Student: The target is a YhcH/YjgK/YiaL family protein from Dialister, with the sequence: MITGDIHHLEAYEKQLPPFISQCLRAVRDFDFASVPDGKYELLGCTMSVESPVTEPEEDRKLEGHKKFIDIQYEIRGEEEWIGVETIFDSPRVVESHEDRDLYFFASHKEKESKVYFTEGRFAVFFPEDLHRPLCQGKQGKEILRKAVMKVPVDKVR

The starting binder is: GRRPGELAALDVRIRFRGRDFHVILFTRRPPSLLEALARRLVRRKRRRFGDDVEAETEPAPSPRAAADGKPNLIFIPADPATDEDLDRMVESMR

Predicted starting complex, target first:
């Protein structure tokens, strides 16, 4: 997992696969303010722009993907946090949706890292980076605006 | 004229196998770019799935206006739209 500030991508680019850096630049330069929520095709990838509501962490599932890398970008938000657990802690698979490349896991909550995710923050979740997004902060439920770009692993390797 | 920074949009309505799809193309560049991109998209759809693909275009003052009230929407920024973006869109309109 790599997380950082979308407005300072140059600090991260040498540490990222070149195509991921290209995707992050496209996200940085995208005029989210001028477009509605919806699905976008960008650089051969699908990017979803949504305005979800955060929830109590007990209502959020730990998820992972095998064929896609998630680029998540916080367009608007103050208190979201994302739980992150490495797949190498061997969490039990509790649901499998192979046709959607979506797997849910029973979290080892004591091994989970909390990543606070505020406006301007990006994160790259590789297949090894299981994540529990949309967890609410101490002020309770919050309406966010987020971009999630699904990058095929085979475009990176 | 269009004000600087405004996005021009084009709704490409594609009817295929009795379903309507709405591909919203948008750009800050001249609107003629949108029509050229729409022709590329429709040509690729017909090449993949044959001649029973119907398409119409409708200009709009913005992506929000183009999308209003329409089902099965996907948005493509014309710059930097790639052939791969078009191929993924074509495949999604099965």
């Amino acid at each position: 997992m790599i997380t950082g500030d979308i407005h300072h991508l140059e600090a991260y680019e040498k540490q990222l696969p070149p195509f991921i850096s290209q995707c992050l630049r496209a996200v940085r330069d995208f005029d989210f303010a001028s477009v509605p929520d919806g699905k976008y095709e960008l650089l051969g990838c699908t990017m979803s722009v949504e305005s979800p509501v955060t929830e109590p962490e007990e209502d959020r599932k730990l998820e992972g993907h095998k064929k896609f890398i998630d680029i998540q970008y916080e367009i608007r938000g103050e208190e979201e946090w994302i739980g992150v657990e490495t797949i190498f802690d061997s969490p039990r698979v509790v649901e499998s949706h192979e046709d959607r490349d979506l797997y849910f896991f029973a979290s080892h909550k004591e091994k989970e890292s909390k990543v606070y995710f505020t406006e301007g923050r990006f994160a790259v979740f590789f297949p090894e980076d299981l994540h529990r997004p949309l967890c609410q902060g101490k002020q309770g439920k919050e309406i966010l605006r987020k971009a999630v770009m699904k990058v095929p692993v085979d475009k990176v390797r | 004229g269009r004000r600087p920074g405004e996005l021009a949009a084009l709704d490409v309505r594609i009817r295929f196998r009795g379903r309507d799809f709405h591909v919203i193309l948008f750009t800050r560049r001249p609107p003629s770019l949108l029509e050229a991109l729409a022709r590329r998209l429709v040509r690729r759809k017909r090449r993949r799935f044959g001649d029973d693909v119907e398409a119409e275009t409708e200009p709009a003052p913005s992506p929000r206006a183009a999308a209003d009230g329409k089902p099965n929407l996907i948005f493509i920024p014309a710059d930097p739209a790639t052939d791969e973006d078009l191929d993924r869109m074509v495949e999604s309109m099965r």

All structures and outcomes here are computed, with no experiment behind them.

Would Asp85Phe in the binder tighten or loosen its grip on the target?

Tutor: Loosen it greatly, by prediction. Asp85, in the binder's third helix, lies against target Glu41 and Leu42 and hydrogen bonds to the backbone of Leu43 and Gly44. With phenylalanine, no reliable complex emerges. The ring cannot make those bonds and may be too bulky.

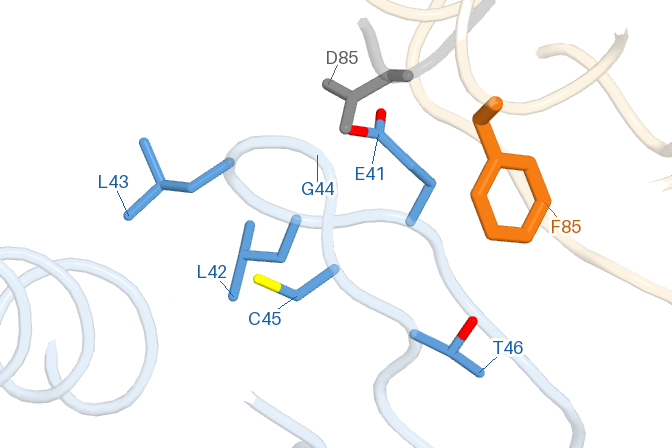
Asp85Phe beside target residues Glu41 to Thr46, with the old side chain gray, the new one orange and the target's residues blue. Throughout, dashed lines are the polar contacts of just the one model drawn; a bond that most other predictions lack is treated as absent in the text.

Student: Does Pro80Tyr help or hurt?

Tutor: It helps predicted binding, and this design becomes the current lead. The proline, in a binder loop, only grazes target Leu42. Tyrosine rests on Ala26, Leu42 and Leu43 and forms a backbone hydrogen bond with Leu43, while binder Pro77 also reaches Leu42. Covering this nonpolar patch probably explains the gain.

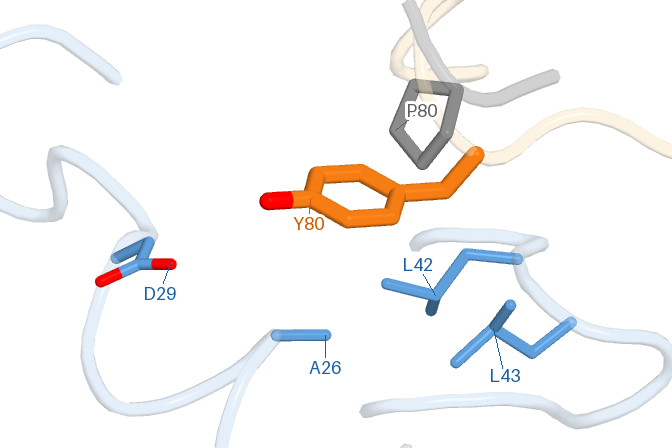
Pro80Tyr with target Ala26, Asp29, Leu42 and Leu43.

Student: What would you expect Asp85Glu to do to binding strength, if anything?

Tutor: Probably weaken it severely, as the modelled binder has no dependable placement. In the current lead, aspartate hydrogen bonds to the target backbone at Leu42, Leu43 and Gly44. Glutamate keeps the negative charge and adds a carbon, which may be too much length for this spot.

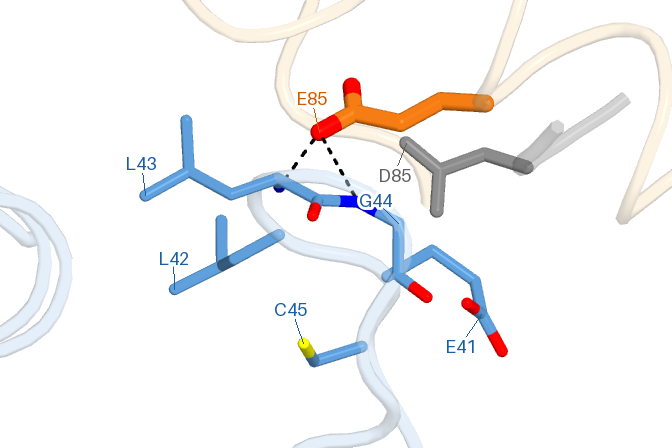
Asp85Glu beside target residues Glu41 to Cys45.

Student: Would Asp85Ser tighten or loosen the grip?

Tutor: Tighten it, the predictions say, so it joins Tyr80 in the current lead. Serine only brushes target Glu41 and Gly44, giving up aspartate's hydrogen bonds. Binder Ile74 and Arg88 gain packing against target Lys39 and Glu41 respectively, while Pro77 loses its Leu42 contact and Tyr80 its backbone bond. The likely benefit is removing a negative charge beside Glu41 without adding bulk.

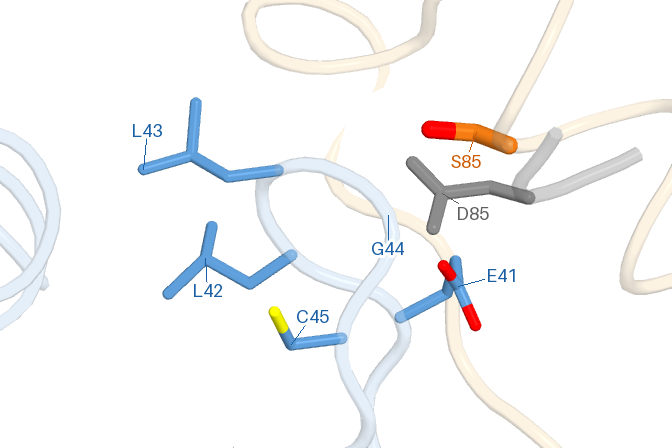
Asp85Ser beside target residues Glu41 to Cys45.

Student: Does Pro77Ala help or hurt?

Tutor: It hurts badly in the model, leaving no trustworthy bound arrangement. Pro77, in the binder's fourth strand, sits against target Phe30. Alanine offers that aromatic ring less surface and frees the backbone, and either could matter.

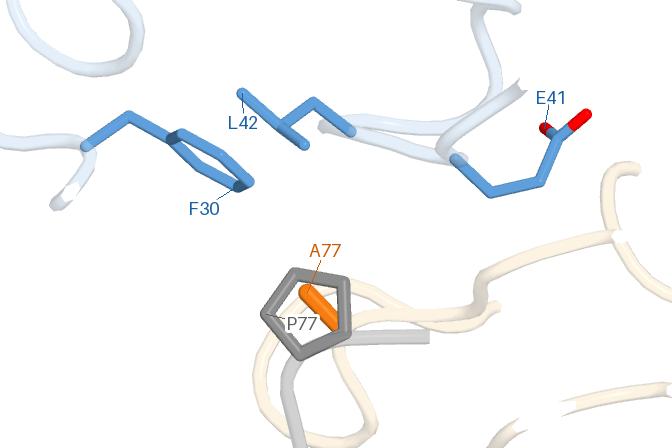
Pro77Ala with target Phe30, Glu41 and Leu42.

Student: What should Arg88Leu do to the strength of binding?

Tutor: It is expected to weaken it sharply. From the third helix, Arg88 forms a salt bridge with target Glu41, hydrogen bonds to Thr46 and the Gly44 backbone, and touches Cys45. Leucine can supply none of those polar links, which may be why the design finds no convincing position on the target.

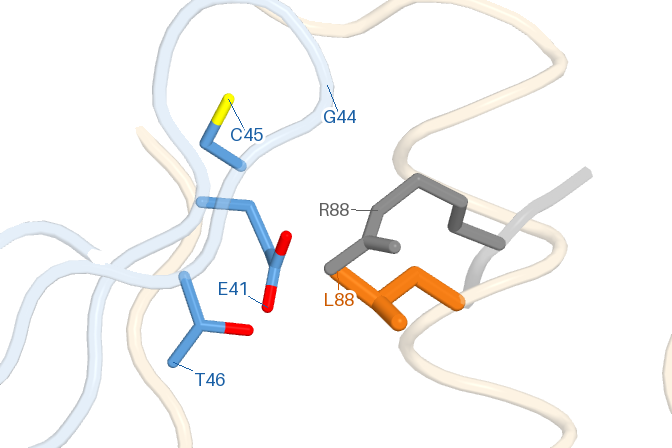
Arg88Leu with target Glu41, Gly44, Cys45 and Thr46.

Student: Would Met89Ala make the grip tighter or looser?

Tutor: Much tighter, as computed, and this design is now the current lead. Met89, also in the third helix, presses on target Glu41, which alanine hardly reaches. Binder Phe75 gains contact with target Gly38 and Lys39, and Pro77 regains Leu42, though Ile74 and Arg88 lose some packing. A smaller side chain may let the fourth strand settle better, but the contacts do not fully explain so large a gain.

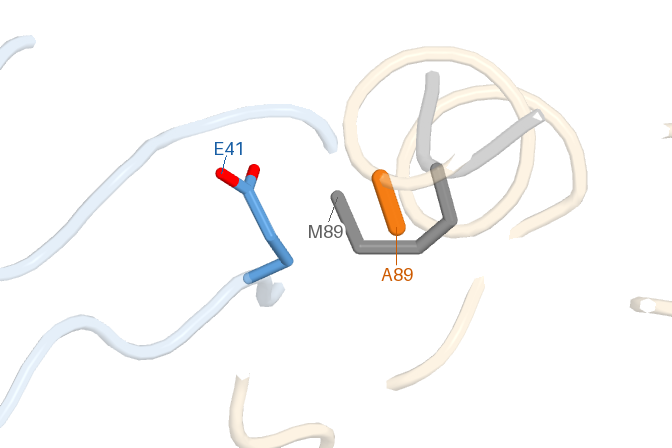
Met89Ala next to target Glu41.

Student: Does Arg64Pro help or hurt?

Tutor: It hurts predicted binding a great deal. Arg64, in the second helix, lies along target Val35 and Pro36 and hydrogen bonds to the backbone of Ala33 and Val35. The proline design has no clear binding mode. Proline cannot donate hydrogen bonds, has little reach and may distort the helix.

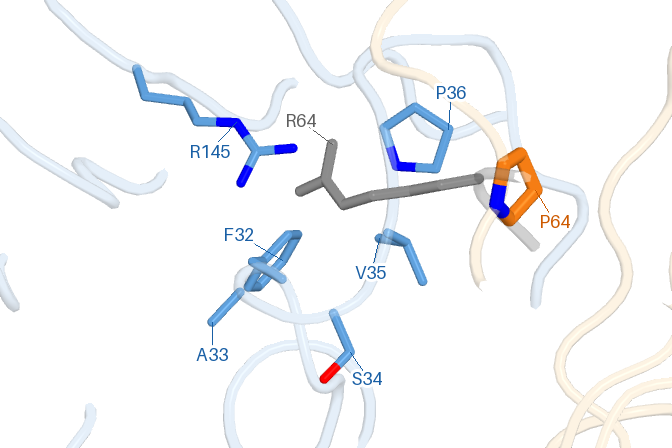
Arg64Pro with target residues Phe32 to Pro36 and Arg145.

Student: What effect on binding, if any, do you expect from Tyr80Val?

Tutor: Probably a weakening, going by the model. Valine keeps the contact with target Leu42 and the backbone bond to Leu43, which is present again in the current lead. It loses tyrosine's packing on Ala26 and Leu43, so it seems too short to span the patch.

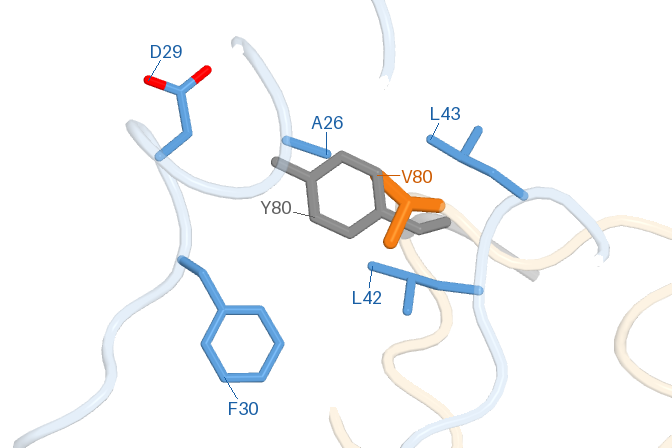
Tyr80Val with target Ala26, Asp29, Phe30, Leu42 and Leu43.

Student: Would Tyr80Ile tighten or loosen the hold?

Tutor: Loosen it, by prediction. Of tyrosine's partners on the target, isoleucine keeps only Leu42. Binder Ser85 also loses the hydrogen bonds that it makes in the current lead to the backbone of target Leu43 and Gly44. Being nonpolar is apparently not enough at position 80, where the ring's reach seems to count.

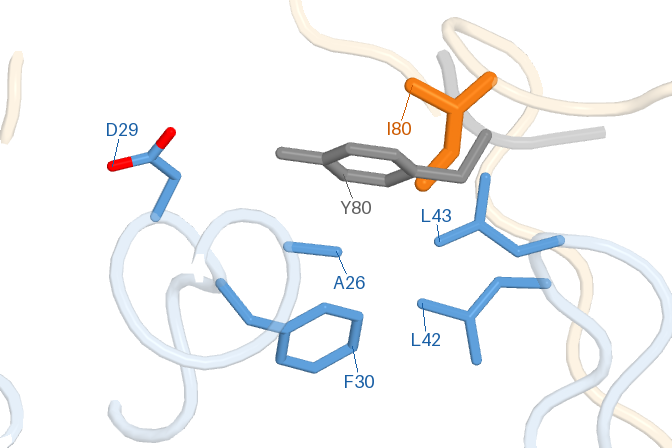
Tyr80Ile with target Ala26, Asp29, Phe30, Leu42 and Leu43.

Student: Does Phe75Ile help or hurt?

Tutor: It hurts the computed interface heavily. Phe75, in the fourth strand, pairs through backbone hydrogen bonds with target Lys39 and Glu41, and covers Pro36, Gly38, Lys39 and Tyr40. Isoleucine preserves the pairing but packs only against Tyr40, suggesting that the broad ring matters in its own right.

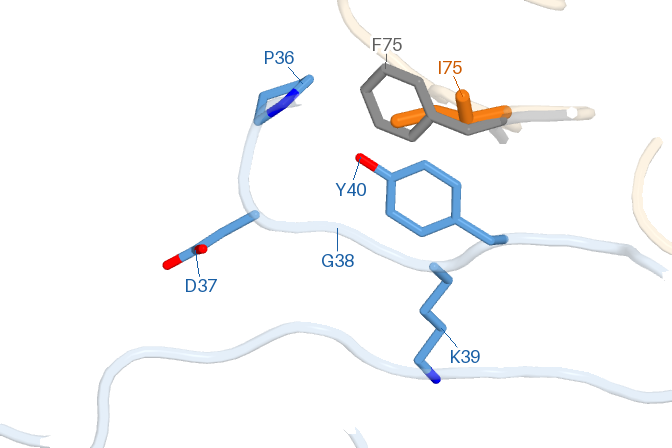
Phe75Ile beside target residues Pro36 to Tyr40.

Student: What would you expect Ile74Val to do to binding?

Tutor: Probably nothing: the prediction is about level, so the current lead keeps Ile74. This fourth-strand residue only skims target Lys39 and Glu41. Valine makes contact with Glu41, as does binder Ser85, while Phe75 slips off target Gly38 and Lys39. These shifts may cancel out.

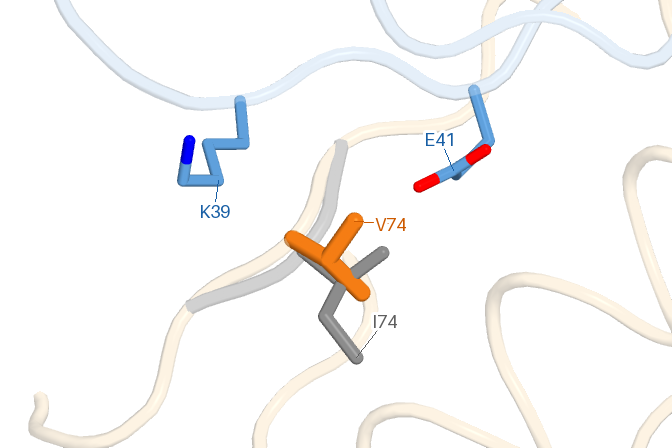
Ile74Val with target Lys39 and Glu41.

Student: Would Phe75Pro tighten or loosen the grip?

Tutor: Loosen it drastically, with no credible complex predicted. Proline lacks both the aromatic ring that covers the target around Pro36 and Tyr40 and the backbone NH used in strand pairing, so it probably undermines both roles of Phe75.

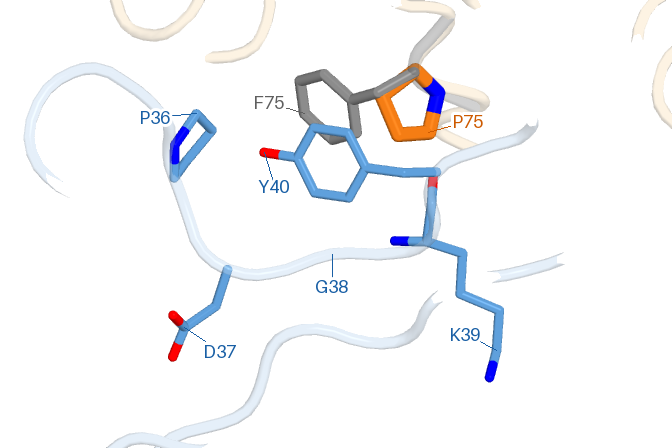
Phe75Pro laid onto the earlier design's pose, beside target residues Pro36 to Tyr40.

Student: Does Arg88Tyr help or hurt?

Tutor: It hurts, as modelled. Tyrosine still leans on target Gly44, but the salt bridge to Glu41 and the hydrogen bonds to Gly44 and Thr46 disappear. Together with the leucine result, this suggests that arginine's charge and hydrogen bond donors are what suit the site.

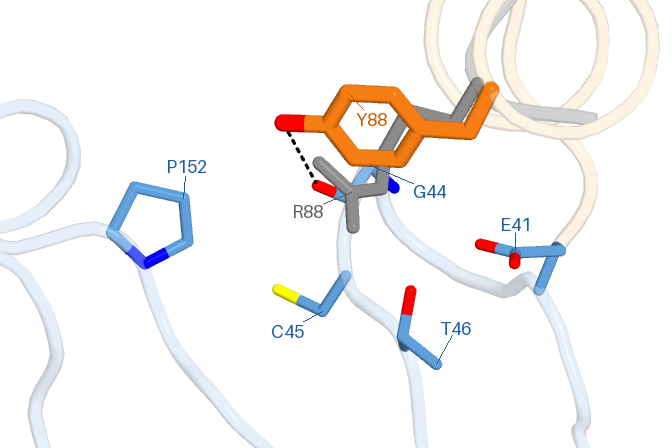
Arg88Tyr with target Glu41, Gly44, Cys45, Thr46 and Pro152.

Student: How would you expect Arg64Tyr to affect binding strength, if at all?

Tutor: Probably hardly at all, according to the model, and Arg64 stays. Tyrosine lies against target Ser34, Val35 and Pro36 and keeps the hydrogen bond to the Val35 backbone. The bond to Ala33 goes, but so does a positive charge near target Arg145, perhaps an even trade.

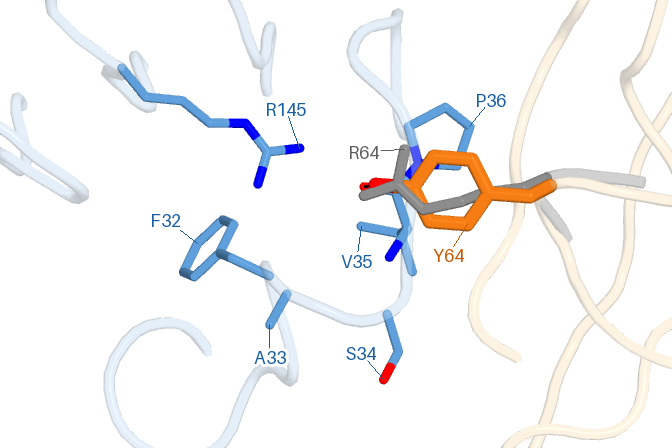
Arg64Tyr with target residues Phe32 to Pro36 and Arg145.

Student: Which design is best overall?

Tutor: The one carrying Pro80Tyr, Asp85Ser and Met89Ala. It is predicted to bind far better than the start, with a confidently modelled interface. Its sequence is: GRRPGELAALDVRIRFRGRDFHVILFTRRPPSLLEALARRLVRRKRRRFGDDVEAETEPAPSPRAAADGKPNLIFIPADYATDESLDRAVESMR

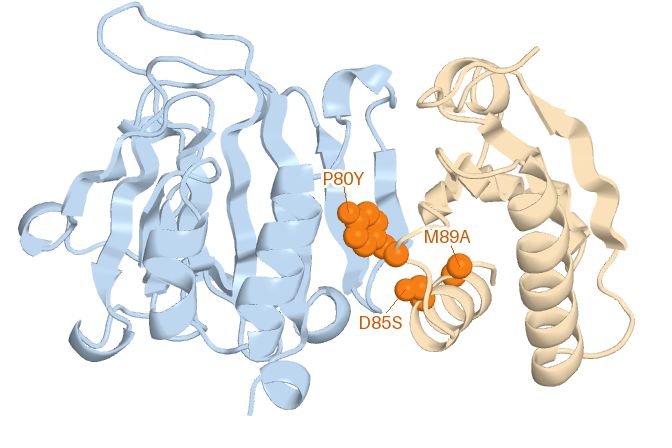
The whole final complex, with the target pale blue, the binder pale orange and the side chains from Pro80Tyr, Asp85Ser and Met89Ala as orange spheres.

Student: What does this target want from a binder?

Tutor: The predictions favor a binder strand paired with target Lys39 and Glu41, with nonpolar packing around it. That means phenylalanine at binder position 75 over target Pro36 and Tyr40, proline at 77 against Phe30 and Leu42, and a large ring such as tyrosine at 80 across Ala26, Leu42 and Leu43.

Near target Glu41, they favor arginine at binder position 88 for its salt bridge and hydrogen bonds, small neutral serine at 85, and alanine over methionine at 89. There is more latitude at 64, where arginine or tyrosine can pack and bond to the target backbone, and at 74, which takes isoleucine or valine.

They argue against proline at binder positions 64 and 75, alanine at 77, branched aliphatic residues in place of the rings at 75 and 80, bulk or negative charge at 85, and giving up arginine's polar contacts at 88.